Designing a minibinder against a bacterial integron gene cassette protein

This site on a bacterial integron gene cassette protein poses a mixed chemical problem. An exposed strand offers backbone groups that need hydrogen-bond partners, a neighbouring helix presents isoleucine and methionine side chains, and the surrounding loops carry polar and positively charged residues. A binder has to cover the nonpolar surface without leaving polar groups buried and unpaired.

Target sequence: MPESREQLDAMISPRYGVLPGMREGAFVECCNKPGAMVEIEALIPAYLAGTMWCGAWRFYVIDPDNSVRFVLQTTRADRPKTVKTIIGAMNLISHLGPHKLSLPTGPW

Starting minibinder, 87 residues: SKEGRTVVLDKAGQKELMDAFLKEFGDLMGYYPVKDDDEEPDAQLKAKNAKAAKKAKAAGAKVTKAEMRKRWKRFQDTIEKLYDANQ

Predicted complex (target, then binder):
């Protein structure tokens, strides 16, 4: 029985901790490789909250050396980073600057 | 606009995407800090770039929801053209 939000998250996200991941430094280094592609997953497509466009997005890089798809992780924990504003997502795209960027299918 | 499509953008396409976004939302931009240690981008934005975040929040408070929906539509219309050009 879940007694906290963290326990509930672990129960409803059974692949938590098994997804290959990279902290930002390694993620950026991977993005700089020729042929590297970043993918964006829209967990929650954009919606207007007040006057800010919000959602939930995760970023992945496909390493051209081994074809493994790594999720961008938070700096303090081995868990996926979830970007919650469209401005944050677009700033991150600009910061990462990958050779290839795969946009979300459908609404984002 | 009928169904989602997978589109892969090179650097030039990414610039077009960013230019379209900045045209509609540039006054609301605050840069996301590279070395955030928080899972919540808004908290990190406030902690690392409080002045820029405060300015962007104030600008957003002056814009109506109707205007924000119009900006989003124009951005999405531009994105749709980018999707079409990269098929």
């Amino acid at each position: 029985m879940p007694e906290s939000r963290e326990q509930l998250d672990a129960m409803i996200s059974p692949r938590y901790g098994v997804l290959p991941g990279m902290r930002e430094g390694a993620f950026v280094e991977c993005c700089n490789k020729p042929g590297a592609m970043v993918e964006i997953e829209a967990l929650i497509p954009a919606y207007l909250a007040g006057t800010m466009w919000c959602g939930a997005w995760r970023f992945y890089v496909i390493d051209p050396d081994n074809s493994v798809r790594f999720v961008l992780q938070t700096t303090r924990a081995d868990r996926p980073k979830t970007v919650k504003t469209i401005i944050g997502a677009m700033n991150l795209i600009s910061h990462l600057g990958p050779h290839k960027l795969s946009l979300p299918t459908g609404p984002w | 606009s009928k169904e989602g499509r997978t589109v892969v953008l090179d650097k030039a396409g990414q610039k077009e995407l960013m230019d379209a976004f900045l045209k509609e939302f540039g006054d609301l931009m605050g840069y996301y800090p590279v070395k955030d240690d928080d899972e919540e981008p808004d908290a990190q934005l406030k902690a690392k770039n409080a002045k820029a975040a405060k300015k962007a929040k104030a600008a957003g408070a002056k814009v109506t929801k109707a205007e924000m929906r119009k900006r989003w539509k124009r951005f999405q219309d531009t994105i749709e053209k980018l999707y079409d050009a990269n098929q």

All structures and binding effects described here come from computation, and none has been measured at the bench.

In the starting model, binder V7 and L9 pair through their backbones with target L103 and L101. The binder's first helix lays L17, M18 and F21 around target M90, while its third helix brings M68 and W72 to the patch around target L48 and W53. Each mutant is made from and compared with the incumbent, the best design so far. Substitutions are always in the binder, and target residues are labelled as such.

The first mutant, L9K with E40R and V63I, is predicted to weaken binding. L9, in the binder's strand, hydrogen-bonds to target L101 and rests against target L103. Lysine keeps neither contact, and the neighbouring V7 also loses its backbone pairing. In the loops, R40 reaches target T75 but sits near the like charge of target R76, while I63 only grazes target T51, as valine did. A disturbed strand and charge repulsion are both plausible causes.

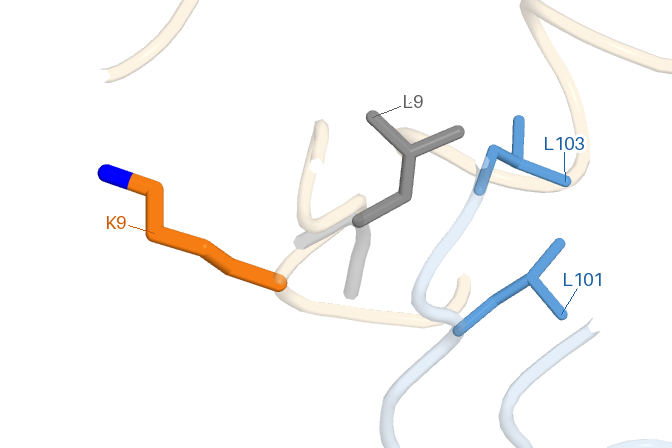
L9K beside target L101 and L103, with the old side chain in gray, the new one in orange and the target's residues in blue. Each close-up shows one of several predicted models, with close polar atoms joined by dashes; some don't hold up in repeat predictions, and the text doesn't count them.

Combining L9W, T64Y and W72M is expected to reduce affinity sharply. W9 retains the strand pairing and lies against target L101 and L103, and loop residue Y64 settles on target T51. In the third helix, however, W72 spanned target A46, W53 and I86, and of these methionine reaches only W53. The pose also shifts. Losing the broad indole ring may be costly, although added bulk at the other positions could contribute.

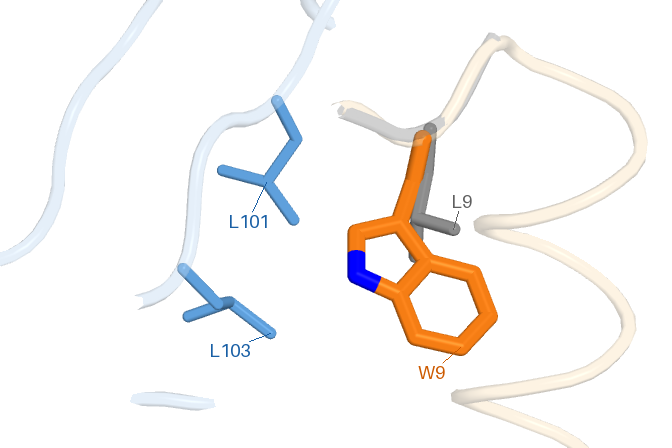
L9W with target L101 and L103.

K2I together with N49L is predicted to strengthen binding. Neither position, one in the N-terminal loop and one in the second helix, holds a steady target contact before or after, so direct contacts do not explain the gain. Elsewhere, R5 forms hydrogen bonds with target T105 and T6 meets target L103, while L17 and Y83 give up some contacts. The effect may be indirect. Both substitutions carry forward in the new incumbent.

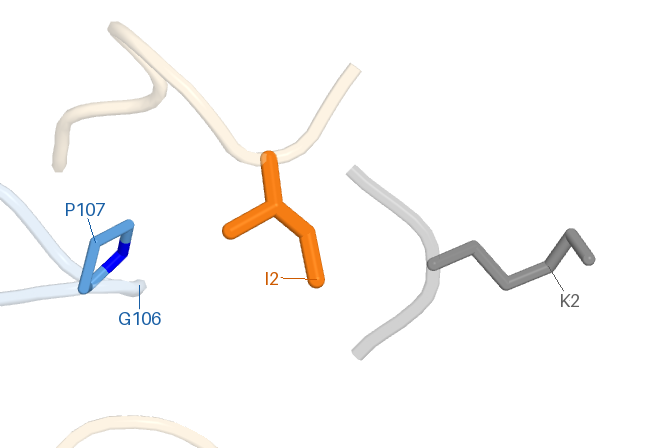
K2I near target G106 and P107, with the old binder laid onto the new pose.

The pair L9A and M68S is expected to reduce affinity greatly. A9 preserves the backbone hydrogen bond to target L101. In the third helix, M68 lay against target L48 and T51, and serine trades that packing for new hydrogen bonds to target T51 and W53. Such bonds may be poor compensation for nonpolar burial, since water can supply them too. Both side chains shrink, however, so the cost cannot be assigned to either.

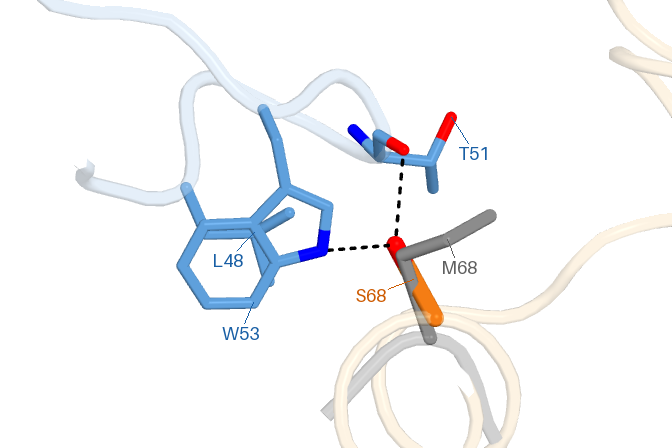
M68S among target L48, T51 and W53.

With R5L, L9K and Y32Q, binding is predicted to weaken severely. In the incumbent, loop residue R5 hydrogen-bonds to target T105, L9 pairs with target L101, and Y32, in the loop after the first helix, leans on target I87. The mutant cannot be placed reliably on the target, so its new contacts are unknown. Altering the strand region and a hydrophobic loop contact at once may remove too much support.

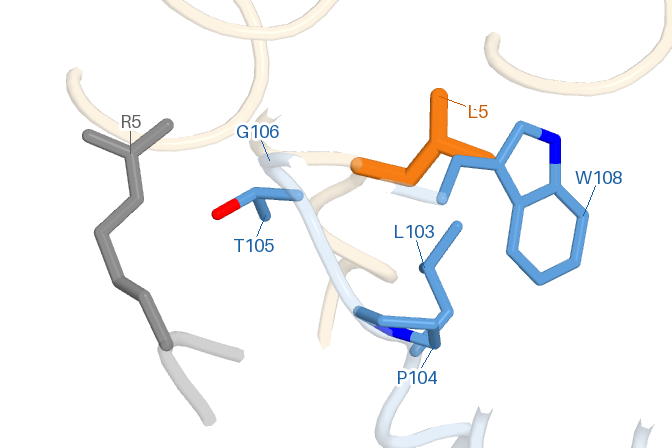
R5L laid onto the earlier design's pose, near target L103, P104, T105, G106 and W108.

F21A, D38G and E40K together are expected to leave affinity about the same. F21 in the first helix covered target I86, I87 and M90, and alanine keeps only the methionine. In the loop, G38 gives up a hydrogen bond to target T74 and a salt bridge to target R76, while position 40 stays free of the target. New contacts from V63 to target T51 and from F75 to target M90 may offset these losses. The incumbent stays.

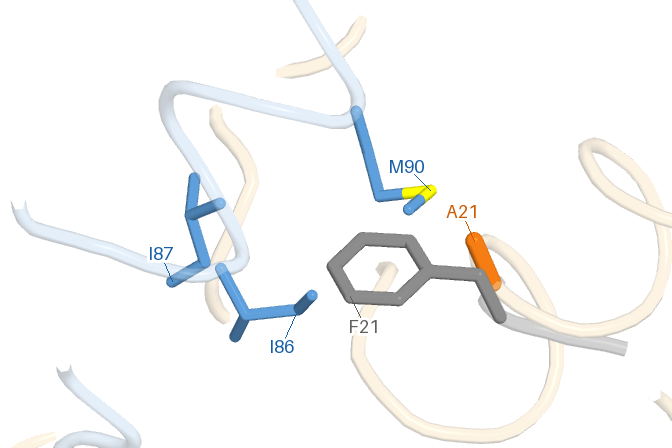
F21A facing target I86, I87 and M90.

For L28M with M68I, predicted binding is essentially unchanged. Position 28, in the first helix, only brushes the target with either side chain. I68 loses the backbone hydrogen bond to target W53 but packs against that residue and still covers target L48 and T51. Set beside the serine mutant, this suggests that nonpolar bulk at position 68 matters more than its exact shape. Neither substitution is kept.

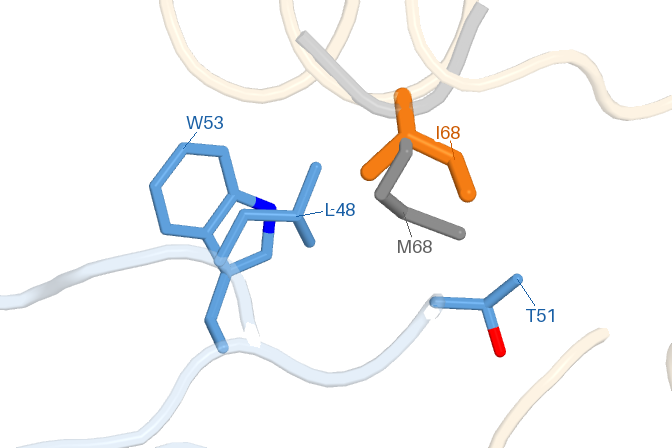
M68I with target L48, T51 and W53.

The mutant carrying E24Q, K46L and A66E is expected to enhance affinity substantially. Q24 and E66, in the first and third helices, have no stable target contact, just like their predecessors, and L46 in the second helix comes only into glancing contact with target A49. The clearer change is in the loop before that helix: V34 now packs against target I87 and makes a backbone hydrogen bond to target N91, and D36 meets target V83. The substitutions may help seat this loop, though none can be credited alone. All three enter the new incumbent.

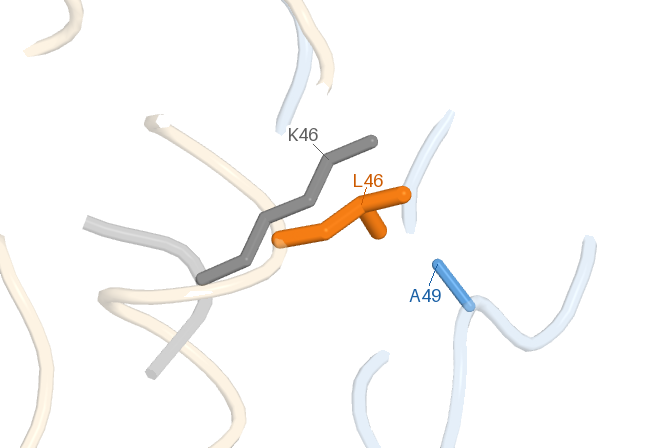
K46L next to target A49.

Introducing L9N and E80R is predicted to weaken binding markedly, and no dependable pose emerges. In this incumbent, L9 pairs with target L101 and packs against target L103, whereas E80 in the third helix has no steady partner on the target. Asparagine is polar and generally a poor strand former, which makes position 9 the likelier cause, although E80R is not tested separately.

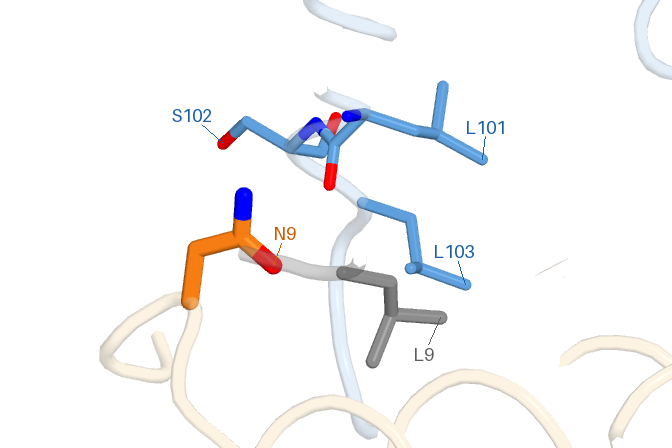
L9N laid onto the earlier design's pose, beside target L101, S102 and L103.

A large drop in affinity is expected from L46E, L49N and K57A, all in the second helix. L49, which had no steady contact when introduced, rests on target M52 in the incumbent. Returning it to asparagine removes that contact, E46 loses the light touch on target A49, and position 57 remains off the interface. The nearby loop also rearranges, with V34 releasing target I87 and N91 while Y32 and D36 find other partners. The leucines may therefore help hold this region against the target.

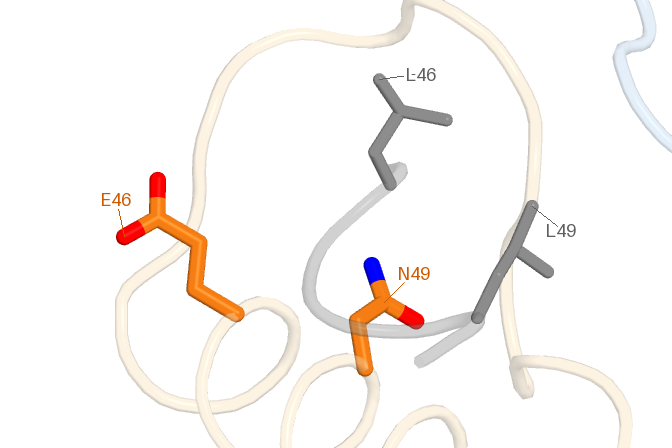
L49N and L46E, with the old binder laid onto the new pose and no target residue close enough to draw.

F21L plus L49R is predicted to weaken binding considerably. L21 keeps target I86 and M90 but no longer reaches target I87, and R49 leaves target M52. Y32 also loses target M52, and V34 loses target I87. Since an earlier mutant tolerated alanine at position 21, placing a charge at the nonpolar contact of position 49 is the more suggestive explanation. That earlier result came from a different incumbent, so the inference is tentative.

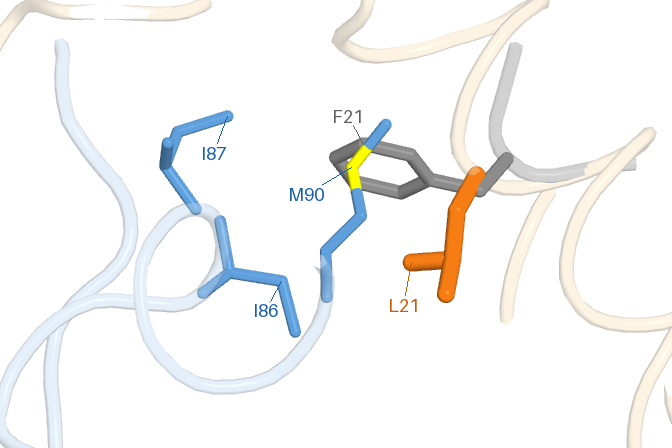
F21L against target I86, I87 and M90.

Making M18F and L28W in the first helix is expected to reduce affinity. F18 contacts target M90 and S94 just as methionine did, and position 28 exchanges a faint contact with target M52 for one with target T51. Some contacts are even gained elsewhere, so the contact pattern does not explain the decline. The rigid rings may simply fit less comfortably than the flexible side chains they replace.

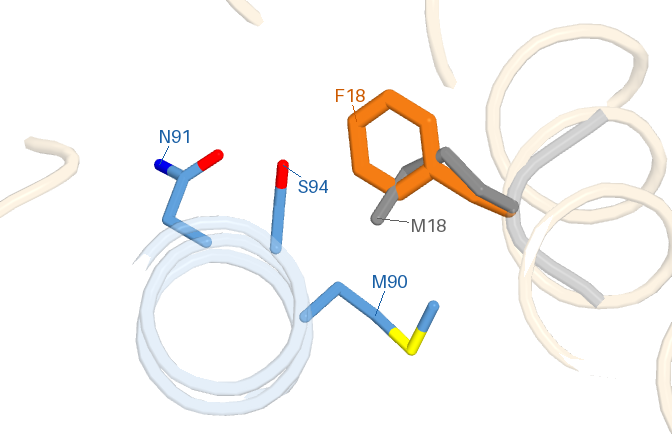
M18F near target M90, N91 and S94.

R5Q, V7A and L9A in combination are predicted to weaken binding drastically. The original residues run along target T105, L103 and L101, making backbone hydrogen bonds, with V7 and L9 also packing against target L103. The mutant yields no trustworthy pose. Alanine can make the same backbone bonds in principle, but it buries less surface and favors a helix, so the pairing may depend on side chains that support a strand.

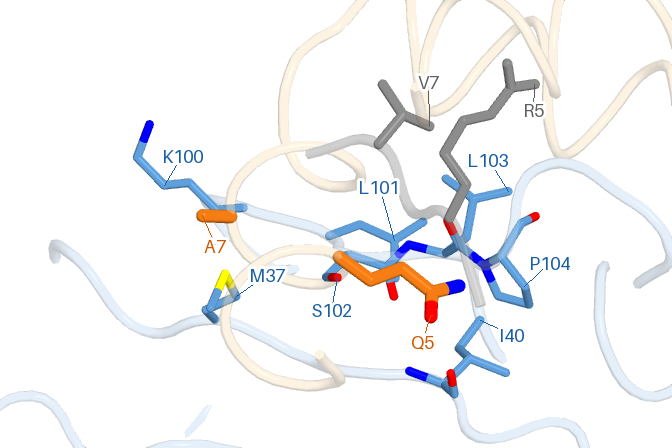
R5Q and V7A laid onto the earlier design's pose, with target M37, I40 and K100 through P104.

When K11Q is paired with Y32R, affinity is expected to fall steeply. In the first helix, Q11 reproduces lysine's hydrogen bond to the backbone of target G97 and its contact with target H99. R32, in contrast, loses the tyrosine's packing on target M52 and I87, and V34 comes away from target I87 and N91. The contacts point toward position 32, where a charged side chain probably suits the nonpolar surface less well than an aromatic ring.

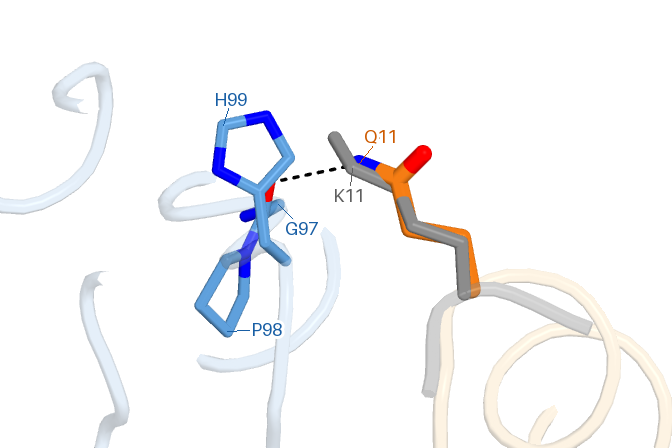
K11Q beside target G97, P98 and H99.

The set L9Q, M18L and F21M is predicted to weaken binding greatly. It alters both the strand, where L9 meets target L101 and L103, and the first helix, where M18 covers target M90 and S94 and F21 covers target I86, I87 and M90. The resulting pose is too uncertain to read contacts from. A polar residue at position 9 again accompanies a loss, but the helix substitutions may share responsibility.

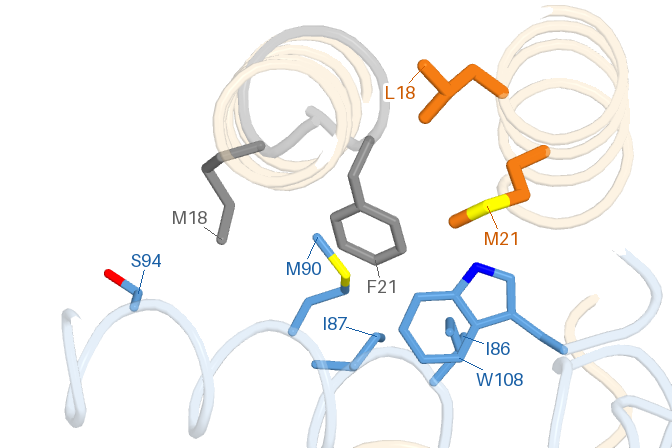
F21M and M18L laid onto the earlier design's pose, with target I86, I87, M90, S94 and W108.

R5Y, F21I and Y83F are expected to reduce affinity by a wide margin. Y5 keeps its backbone hydrogen bonds with target T105 but lacks the one made by arginine's side chain. I21 retains target M90 and loses target I86 and I87, while F83 in the third helix touches target T105 as tyrosine did. L17 and M29 also lose their contacts with target M90 and I87, respectively. Looser packing along the first helix and the missing hydrogen bond could both contribute.

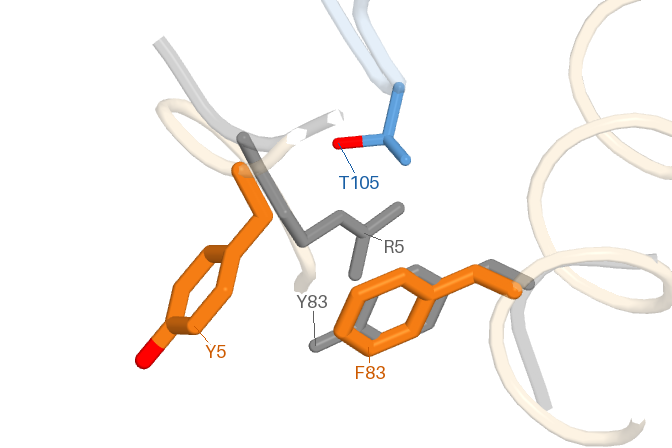
R5Y and Y83F around target T105.

The best design overall is the incumbent established by the eighth mutant. It carries K2I, E24Q, K46L, N49L and A66E, has a confidently modelled interface, and is predicted to bind far more strongly than the start.

Final sequence: SIEGRTVVLDKAGQKELMDAFLKQFGDLMGYYPVKDDDEEPDAQLLAKLAKAAKKAKAAGAKVTKEEMRKRWKRFQDTIEKLYDANQ

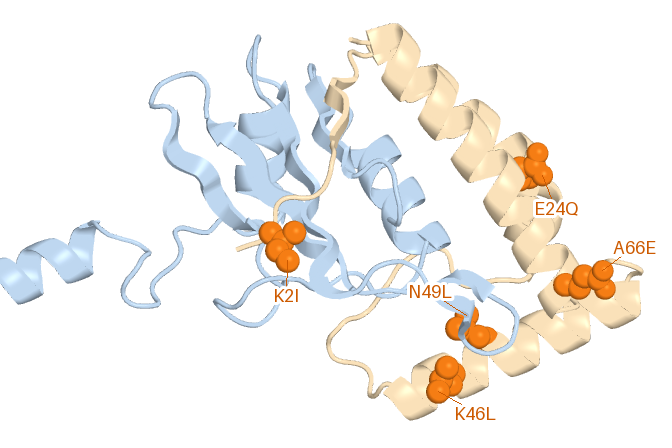
The whole final complex, with the target in pale blue, the binder in pale orange and the side chains that differ from the start as orange spheres.

The predictions favor a binder that pairs its backbone with target L101, L103 and T105 through R5, V7 and L9, with nonpolar, strand-compatible side chains at positions 7 and 9. Every mutant that replaces L9 is predicted to bind more weakly, although each also carries other substitutions. Beside the strand, the favored design covers target I86, I87 and M90 with hydrophobic L17, M18, F21 and M29, and the patch around target L48 and W53 with a broad aromatic at 72 and methionine or isoleucine at 68. Phenylalanine is the best-supported choice at 21, though one mutant tolerates alanine.

The predicted gains come from substitutions at or beyond the rim of this interface, which leave its central residues intact. The favored arrangement has leucines at 46 and 49, with L49 and Y32 on target M52, Y32 and V34 on target I87, and acidic E39 and D42 paired with target R79 and K84. Since no substitution is tested alone, the cautions are inferences: avoid polar or charged residues at 9, 32 and 49, smaller side chains at 68 and 72, added aromatic bulk at 18 and 28, and a positive charge directed at target R76.